Student: How can an antibody grip a helical surface where greasy side chains lie among charged ones? The target is a Methylobacterium protein of unassigned function: MTGGTISFAEARRRLDEAHAAEMKRGLELIGGIVRQVAEAQGITVEDARTLMAPKIAEQIAAMNELHRLAVIDLEVLAEEGPNPRDM

The starting Fv is: VH: EVQLVESGGGVVQPGGSLRLSCAASGFDNFLQLYHWVRQAPGKGLEWVSVIITLVGSTYYADSVKGRFSISRDDSKNSLYLQMNSLRTEDTALYYCAKSREEYDDSGRLNGLAIDVWGQGTTVTVSS VL: QSVLTQPPSASGTPGQRVTISCSGSSSNIGRFAVNWYQQLPGTAPKLLIYSNNKRPSGVPDRFSGSKSGTSASLAISGLQSEDEADYYCAALARAVIVVFGGGTKLTVL

Tutor: It has to cover hydrophobic patches without stranding charges away from water. All structures and outcomes here come from computation, not experiment. Numbering runs sequentially along each chain, and the template is the best design so far.

Student: Does the first round, heavy-chain Asn29→Asp with light-chain Ala95→Gln, make a worse binder?

Tutor: Yes, it is predicted to bind far worse. Asn29 rests against target Ile33, and Ala95 grazes target Leu69 and Ala70. Added polarity may suit these greasy neighbours poorly, but the variant has no reliable pose, and neither mutation can be singled out.

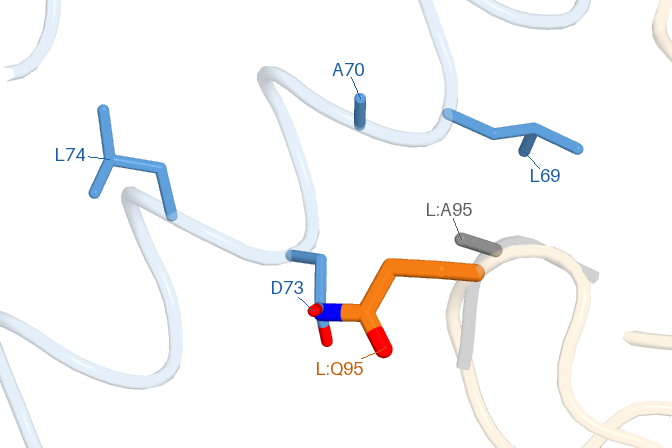
Light-chain Ala95→Gln is overlaid on the template's pose, old side chain gray and new orange, with target Leu69, Ala70 and Asp73 in blue. Here and below, any dashes link polar atoms that lie close in one sampled model; the discussion ignores those that don't recur across predictions.

Student: Which binds more strongly, heavy-chain Val55→Arg or the template?

Tutor: The template, by prediction. Val55, in CDR-H2, lies against target Glu22 and Met63. Arginine could in principle pair with the glutamate, but the variant cannot be placed confidently; perhaps this spot prefers a compact hydrophobe.

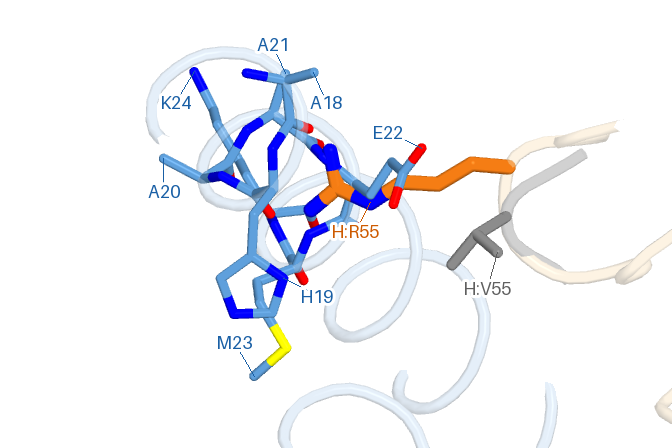
Heavy-chain Val55→Arg is overlaid on the template's pose near target Glu22 and Met23.

Student: Is light-chain Phe32→Tyr a gain-of-binding mutation?

Tutor: Yes, predicted binding improves, and this becomes the template. Either ring in CDR-L1 meets target Leu69, while light-chain Arg31 now reaches target Ile72. The hydroxyl shows no hydrogen bond to the target, so the benefit may be indirect.

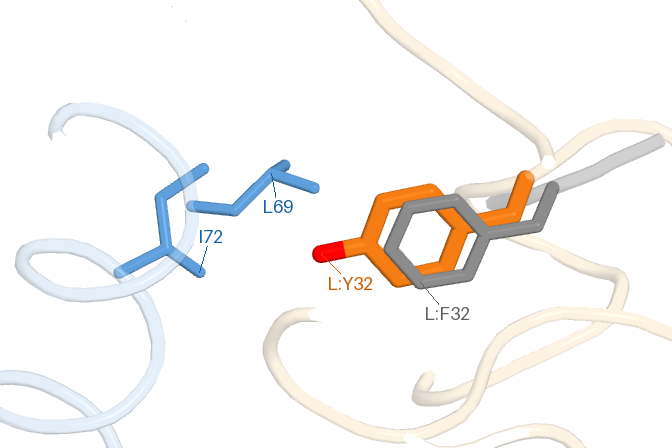
Light-chain Phe32→Tyr appears with target Leu69 and Ile72.

Student: Is heavy-chain Val55→Ile stronger, weaker or unchanged?

Tutor: Stronger in the model, so it is carried forward. Isoleucine keeps the contacts with target Glu22 and Met63, although a backbone hydrogen bond to target Arg25 disappears. Its extra carbon plausibly fills the space better.

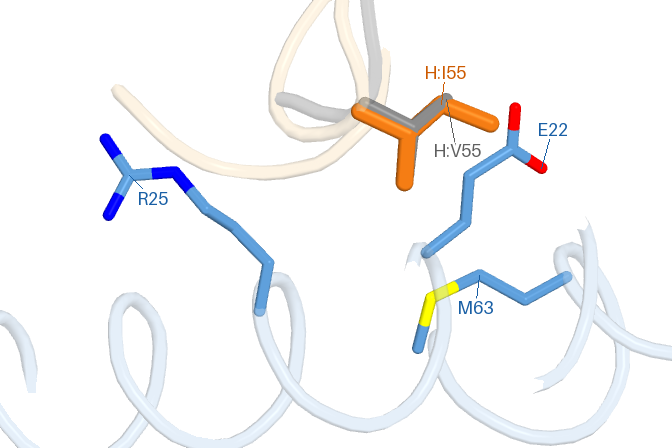
Heavy-chain Val55→Ile appears with target Glu22, Arg25 and Met63.

Student: Do heavy-chain Ser57→Arg and Tyr103→Arg together weaken binding?

Tutor: No, computed binding improves, and both join the template. Position 57 exchanges a hydrogen bond to target Glu22 for a salt bridge. Tyr103 leans on target Glu65, whereas Arg103 only brushes that area. The charge pair is an appealing explanation, but neither mutation is tested alone.

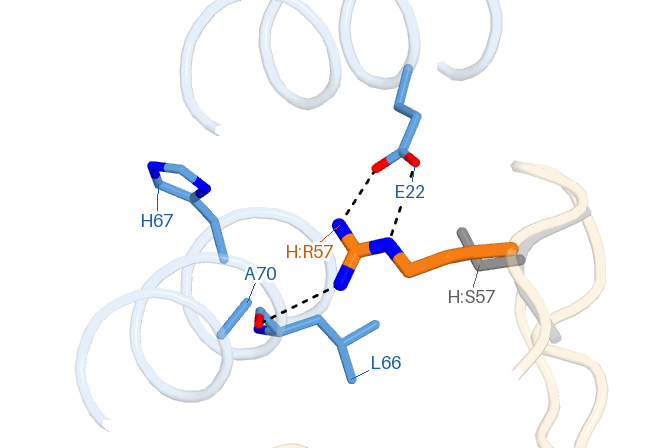
Heavy-chain Ser57→Arg appears with target Glu22, Leu66 and His67.

Student: How does heavy-chain Leu109→Arg with light-chain Arg94→Gln rank against the template?

Tutor: The template is predicted to be far stronger. Leu109, in CDR-H3, nestles against target Glu65, Leu66 and Leu69; arginine loses Leu66 and a backbone hydrogen bond to target Arg68. Gln94 still touches target Asp73, but light-chain Arg31 and Tyr32 lose their contacts.

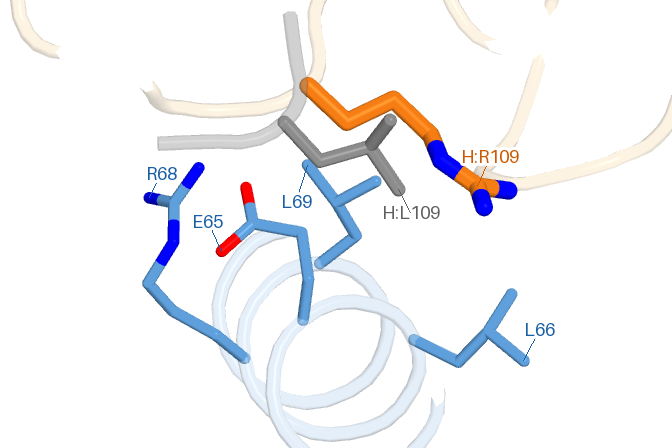
Heavy-chain Leu109→Arg appears with target Glu65, Leu66, Arg68 and Leu69.

Student: Does heavy-chain Leu31→Phe gain binding?

Tutor: No, it loses predicted binding. This CDR-H1 position keeps its hold on target Gln59, Ala62 and Leu66 and adds Met63. Despite other new contacts, heavy-chain Leu54 leaves target Gly26 and heavy-chain Leu109 leaves target Leu66, suggesting that the ring displaces its neighbours.

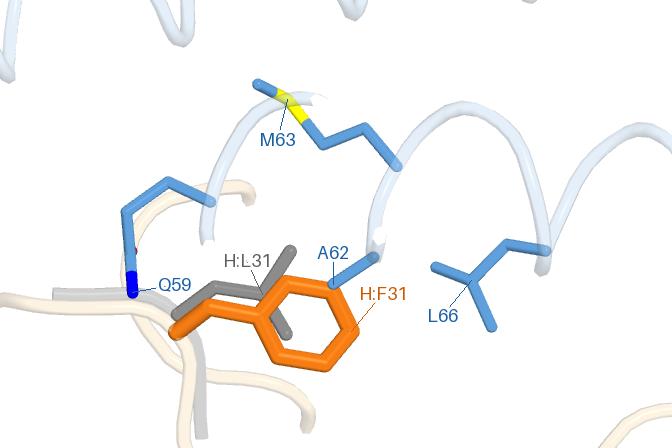
Heavy-chain Leu31→Phe appears with target Gln59, Ala62, Met63 and Leu66.

Student: Where does heavy-chain Leu109→Asp with light-chain Val96→Phe fall: stronger, weaker or unchanged?

Tutor: Far weaker, as modelled. Asp109 makes no lasting contact, while Phe96 settles onto target Leu66 and Leu69, which valine only skims. Heavy-chain Leu31 and Leu54 also lose packing, and a new salt bridge from heavy-chain Asp28 to target Lys55 apparently cannot compensate.

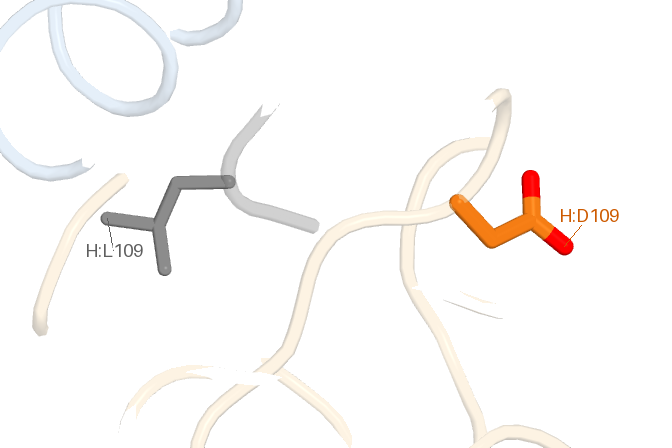
Heavy-chain Leu109→Asp is shown with the template overlaid on the new pose and no target residue near enough to draw.

Student: Is light-chain Ala95→Val worse than the template?

Tutor: No, predicted binding is about the same, so the template stays. Valine presses on target Leu69, Ala70 and Asp73, which alanine scarcely reaches, but heavy-chain Leu109 loses target Leu66. The changes may cancel.

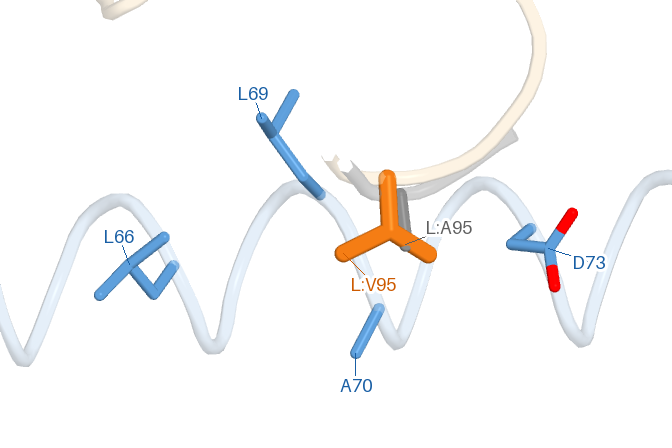
Light-chain Ala95→Val appears with target Leu69, Ala70 and Asp73.

Student: Which is stronger, heavy-chain Leu31→Lys or the template?

Tutor: The template, by a large computed margin. Leucine covers target Ala62 and Leu66, and the lysine variant has no trustworthy pose. Burying a charge on that nonpolar patch is probably costly.

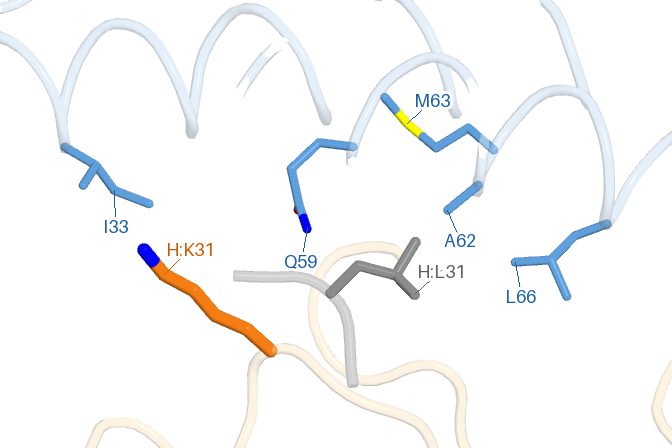
Heavy-chain Leu31→Lys is overlaid on the template's pose near target Gln59, Ala62 and Leu66.

Student: Do heavy-chain Arg103→Glu and Gly107→Arg count as a gain?

Tutor: No, modelled binding falls. Both original residues lightly touch target Glu65. Glu103 has no stable contact, and Arg107 sits against target Arg68, where like charges may repel. The pose also shifts, costing packing at heavy-chain 31, 54 and 55.

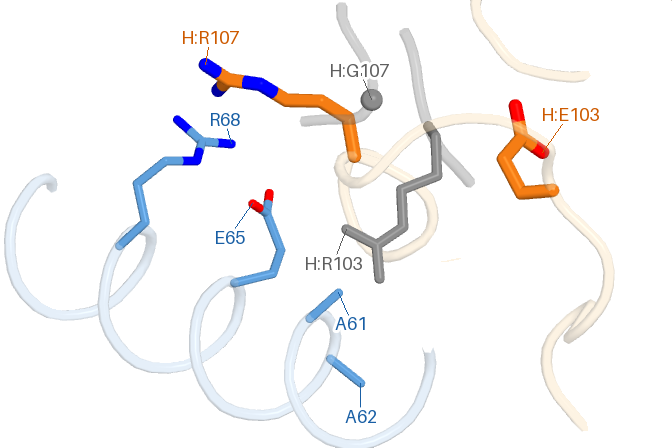
Heavy-chain Arg103→Glu and Gly107→Arg appear with target Glu65 and Arg68.

Student: Is heavy-chain Phe30→Tyr with light-chain Ala95→Phe stronger, weaker or no different?

Tutor: Much weaker, by prediction. Phe30 sits among target Ile33, Met52, Lys55 and Gln59, and tyrosine loses Met52. Phe95 spreads onto target Leu66 and its neighbours, while heavy-chain Leu109 loses packing there. Either the hydroxyl or crowding by the new ring could be responsible.

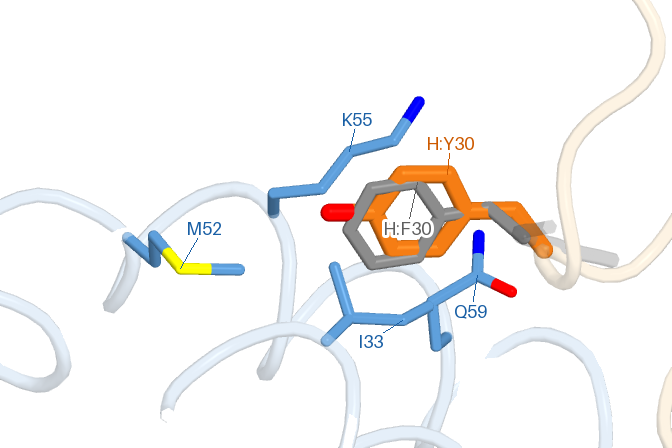
Heavy-chain Phe30→Tyr appears with target Ile33, Met52, Lys55 and Gln59.

Student: Is binding worse after heavy-chain Leu54→Met with light-chain Arg94→Asn?

Tutor: Yes, it is expected to be worse. Methionine retains target Gly26, Leu29 and Ile30 and adds a backbone hydrogen bond to Arg25, while Asn94 still meets target Asp73. The contacts do not explain this loss.

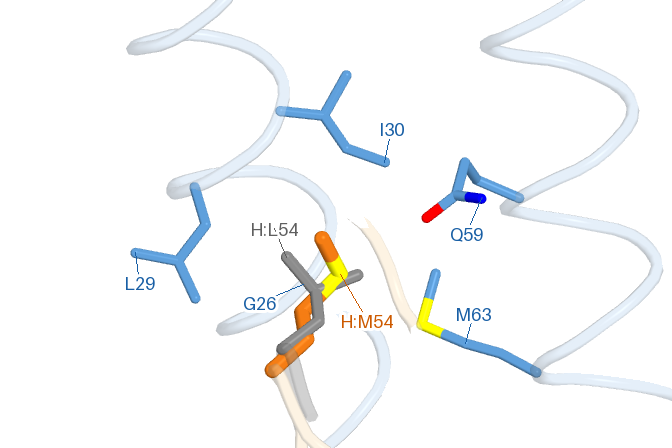
Heavy-chain Leu54→Met appears with target Gly26, Leu29 and Ile30.

Student: How does heavy-chain Leu109→Arg alone compare with the template?

Tutor: The template is far stronger in the prediction. Arginine again gives up target Leu66 and the backbone bond to target Arg68. This mutation is therefore damaging by itself, probably because a charged tip replaces hydrophobic packing.

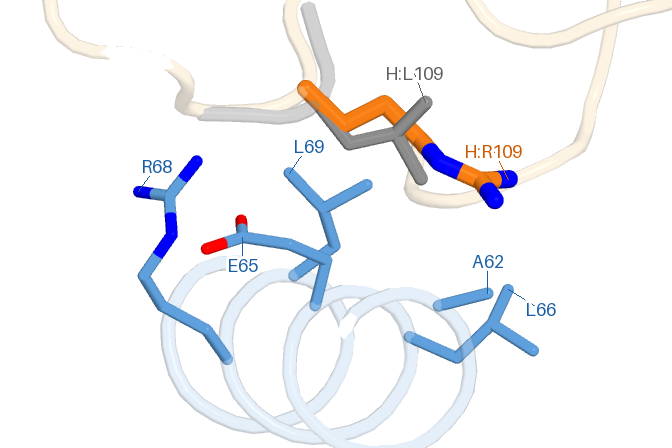
Heavy-chain Leu109→Arg appears with target Ala62, Glu65, Leu66 and Leu69.

Student: Should heavy-chain Ile55→Trp be considered a gain?

Tutor: No, computed binding drops sharply. Tryptophan reaches beyond target Glu22 and Met63 to Met23, Gly26, Ile30 and Gln59, but heavy-chain Leu31 and Leu54 lose packing. The bulky ring seems to gain contacts at their expense.

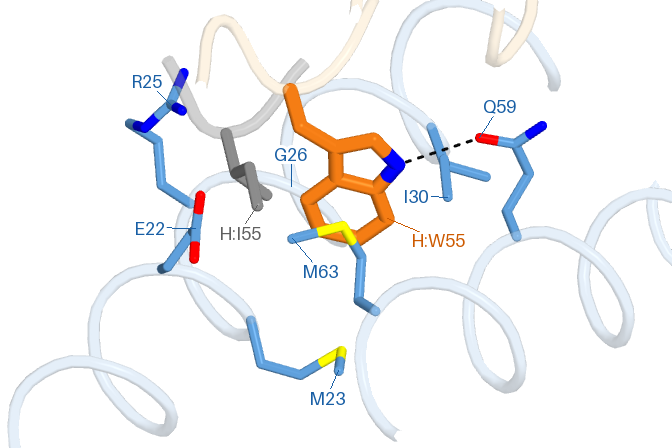
Heavy-chain Ile55→Trp appears with target Glu22, Gly26, Ile30 and Met63.

Student: Which bin fits light-chain Tyr32→Ile: stronger, weaker or no change?

Tutor: Weaker, the model says. Isoleucine fails to hold target Leu69, and light-chain Arg31 loses target Ile72. An aromatic ring's reach appears to matter here.

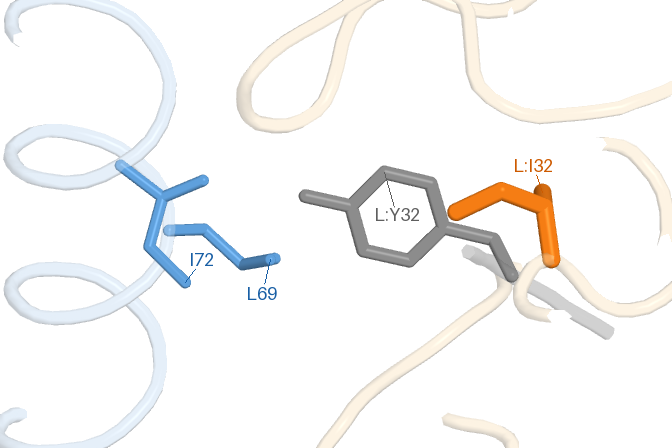
Light-chain Tyr32→Ile appears with target Leu69 and Ile72.

Student: Does the round with heavy-chain Arg108→Lys and Leu109→Glu give a worse binder?

Tutor: Yes, far worse by prediction. Lys108 lets go of target Arg68, and Glu109 keeps none of leucine's contacts, possibly repelled by target Glu65. New polar bonds from heavy-chain Arg103 and Asn110 do not appear to repay the loss.

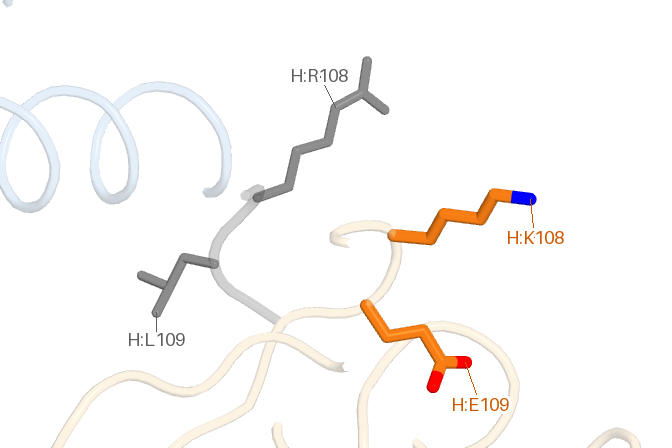
Heavy-chain Arg108→Lys and Leu109→Glu are shown with the template overlaid on the new pose and no target residue near enough to draw.

Student: Which design is best overall?

Tutor: The one carrying light-chain Phe32→Tyr and heavy-chain Val55→Ile, Ser57→Arg and Tyr103→Arg. It has a confidently modelled interface and is predicted to bind far better than the start: VH: EVQLVESGGGVVQPGGSLRLSCAASGFDNFLQLYHWVRQAPGKGLEWVSVIITLIGRTYYADSVKGRFSISRDDSKNSLYLQMNSLRTEDTALYYCAKSREERDDSGRLNGLAIDVWGQGTTVTVSS VL: QSVLTQPPSASGTPGQRVTISCSGSSSNIGRYAVNWYQQLPGTAPKLLIYSNNKRPSGVPDRFSGSKSGTSASLAISGLQSEDEADYYCAALARAVIVVFGGGTKLTVL

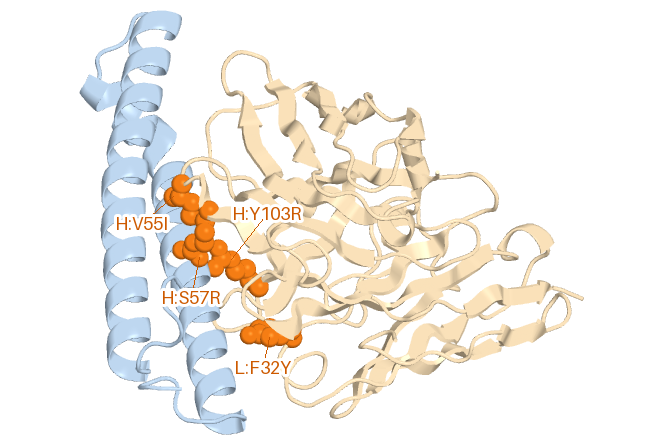
The final complex shows the target in pale blue and the binder in pale orange, with changed side chains as orange spheres.

Student: So what does this target want from a binder?

Tutor: The predictions favor a closely fitted hydrophobic core. Heavy-chain Leu31, Ile52 and Leu109 surround target Leu66, heavy-chain Phe30 covers target Ile33 and Met52, and heavy-chain Leu54 and Ile55 meet target Leu29, Ile30 and Met63. At the edges, they favor tyrosine at light-chain 32 against target Leu69 and, less certainly, arginine at heavy-chain 57 opposite target Glu22.

They disfavor charge at heavy-chain 31, 55 and 109, large rings at heavy-chain 31 and 55, and losing the ring at light-chain 32. Extra contacts seem to be worth little when they disturb the packing already there.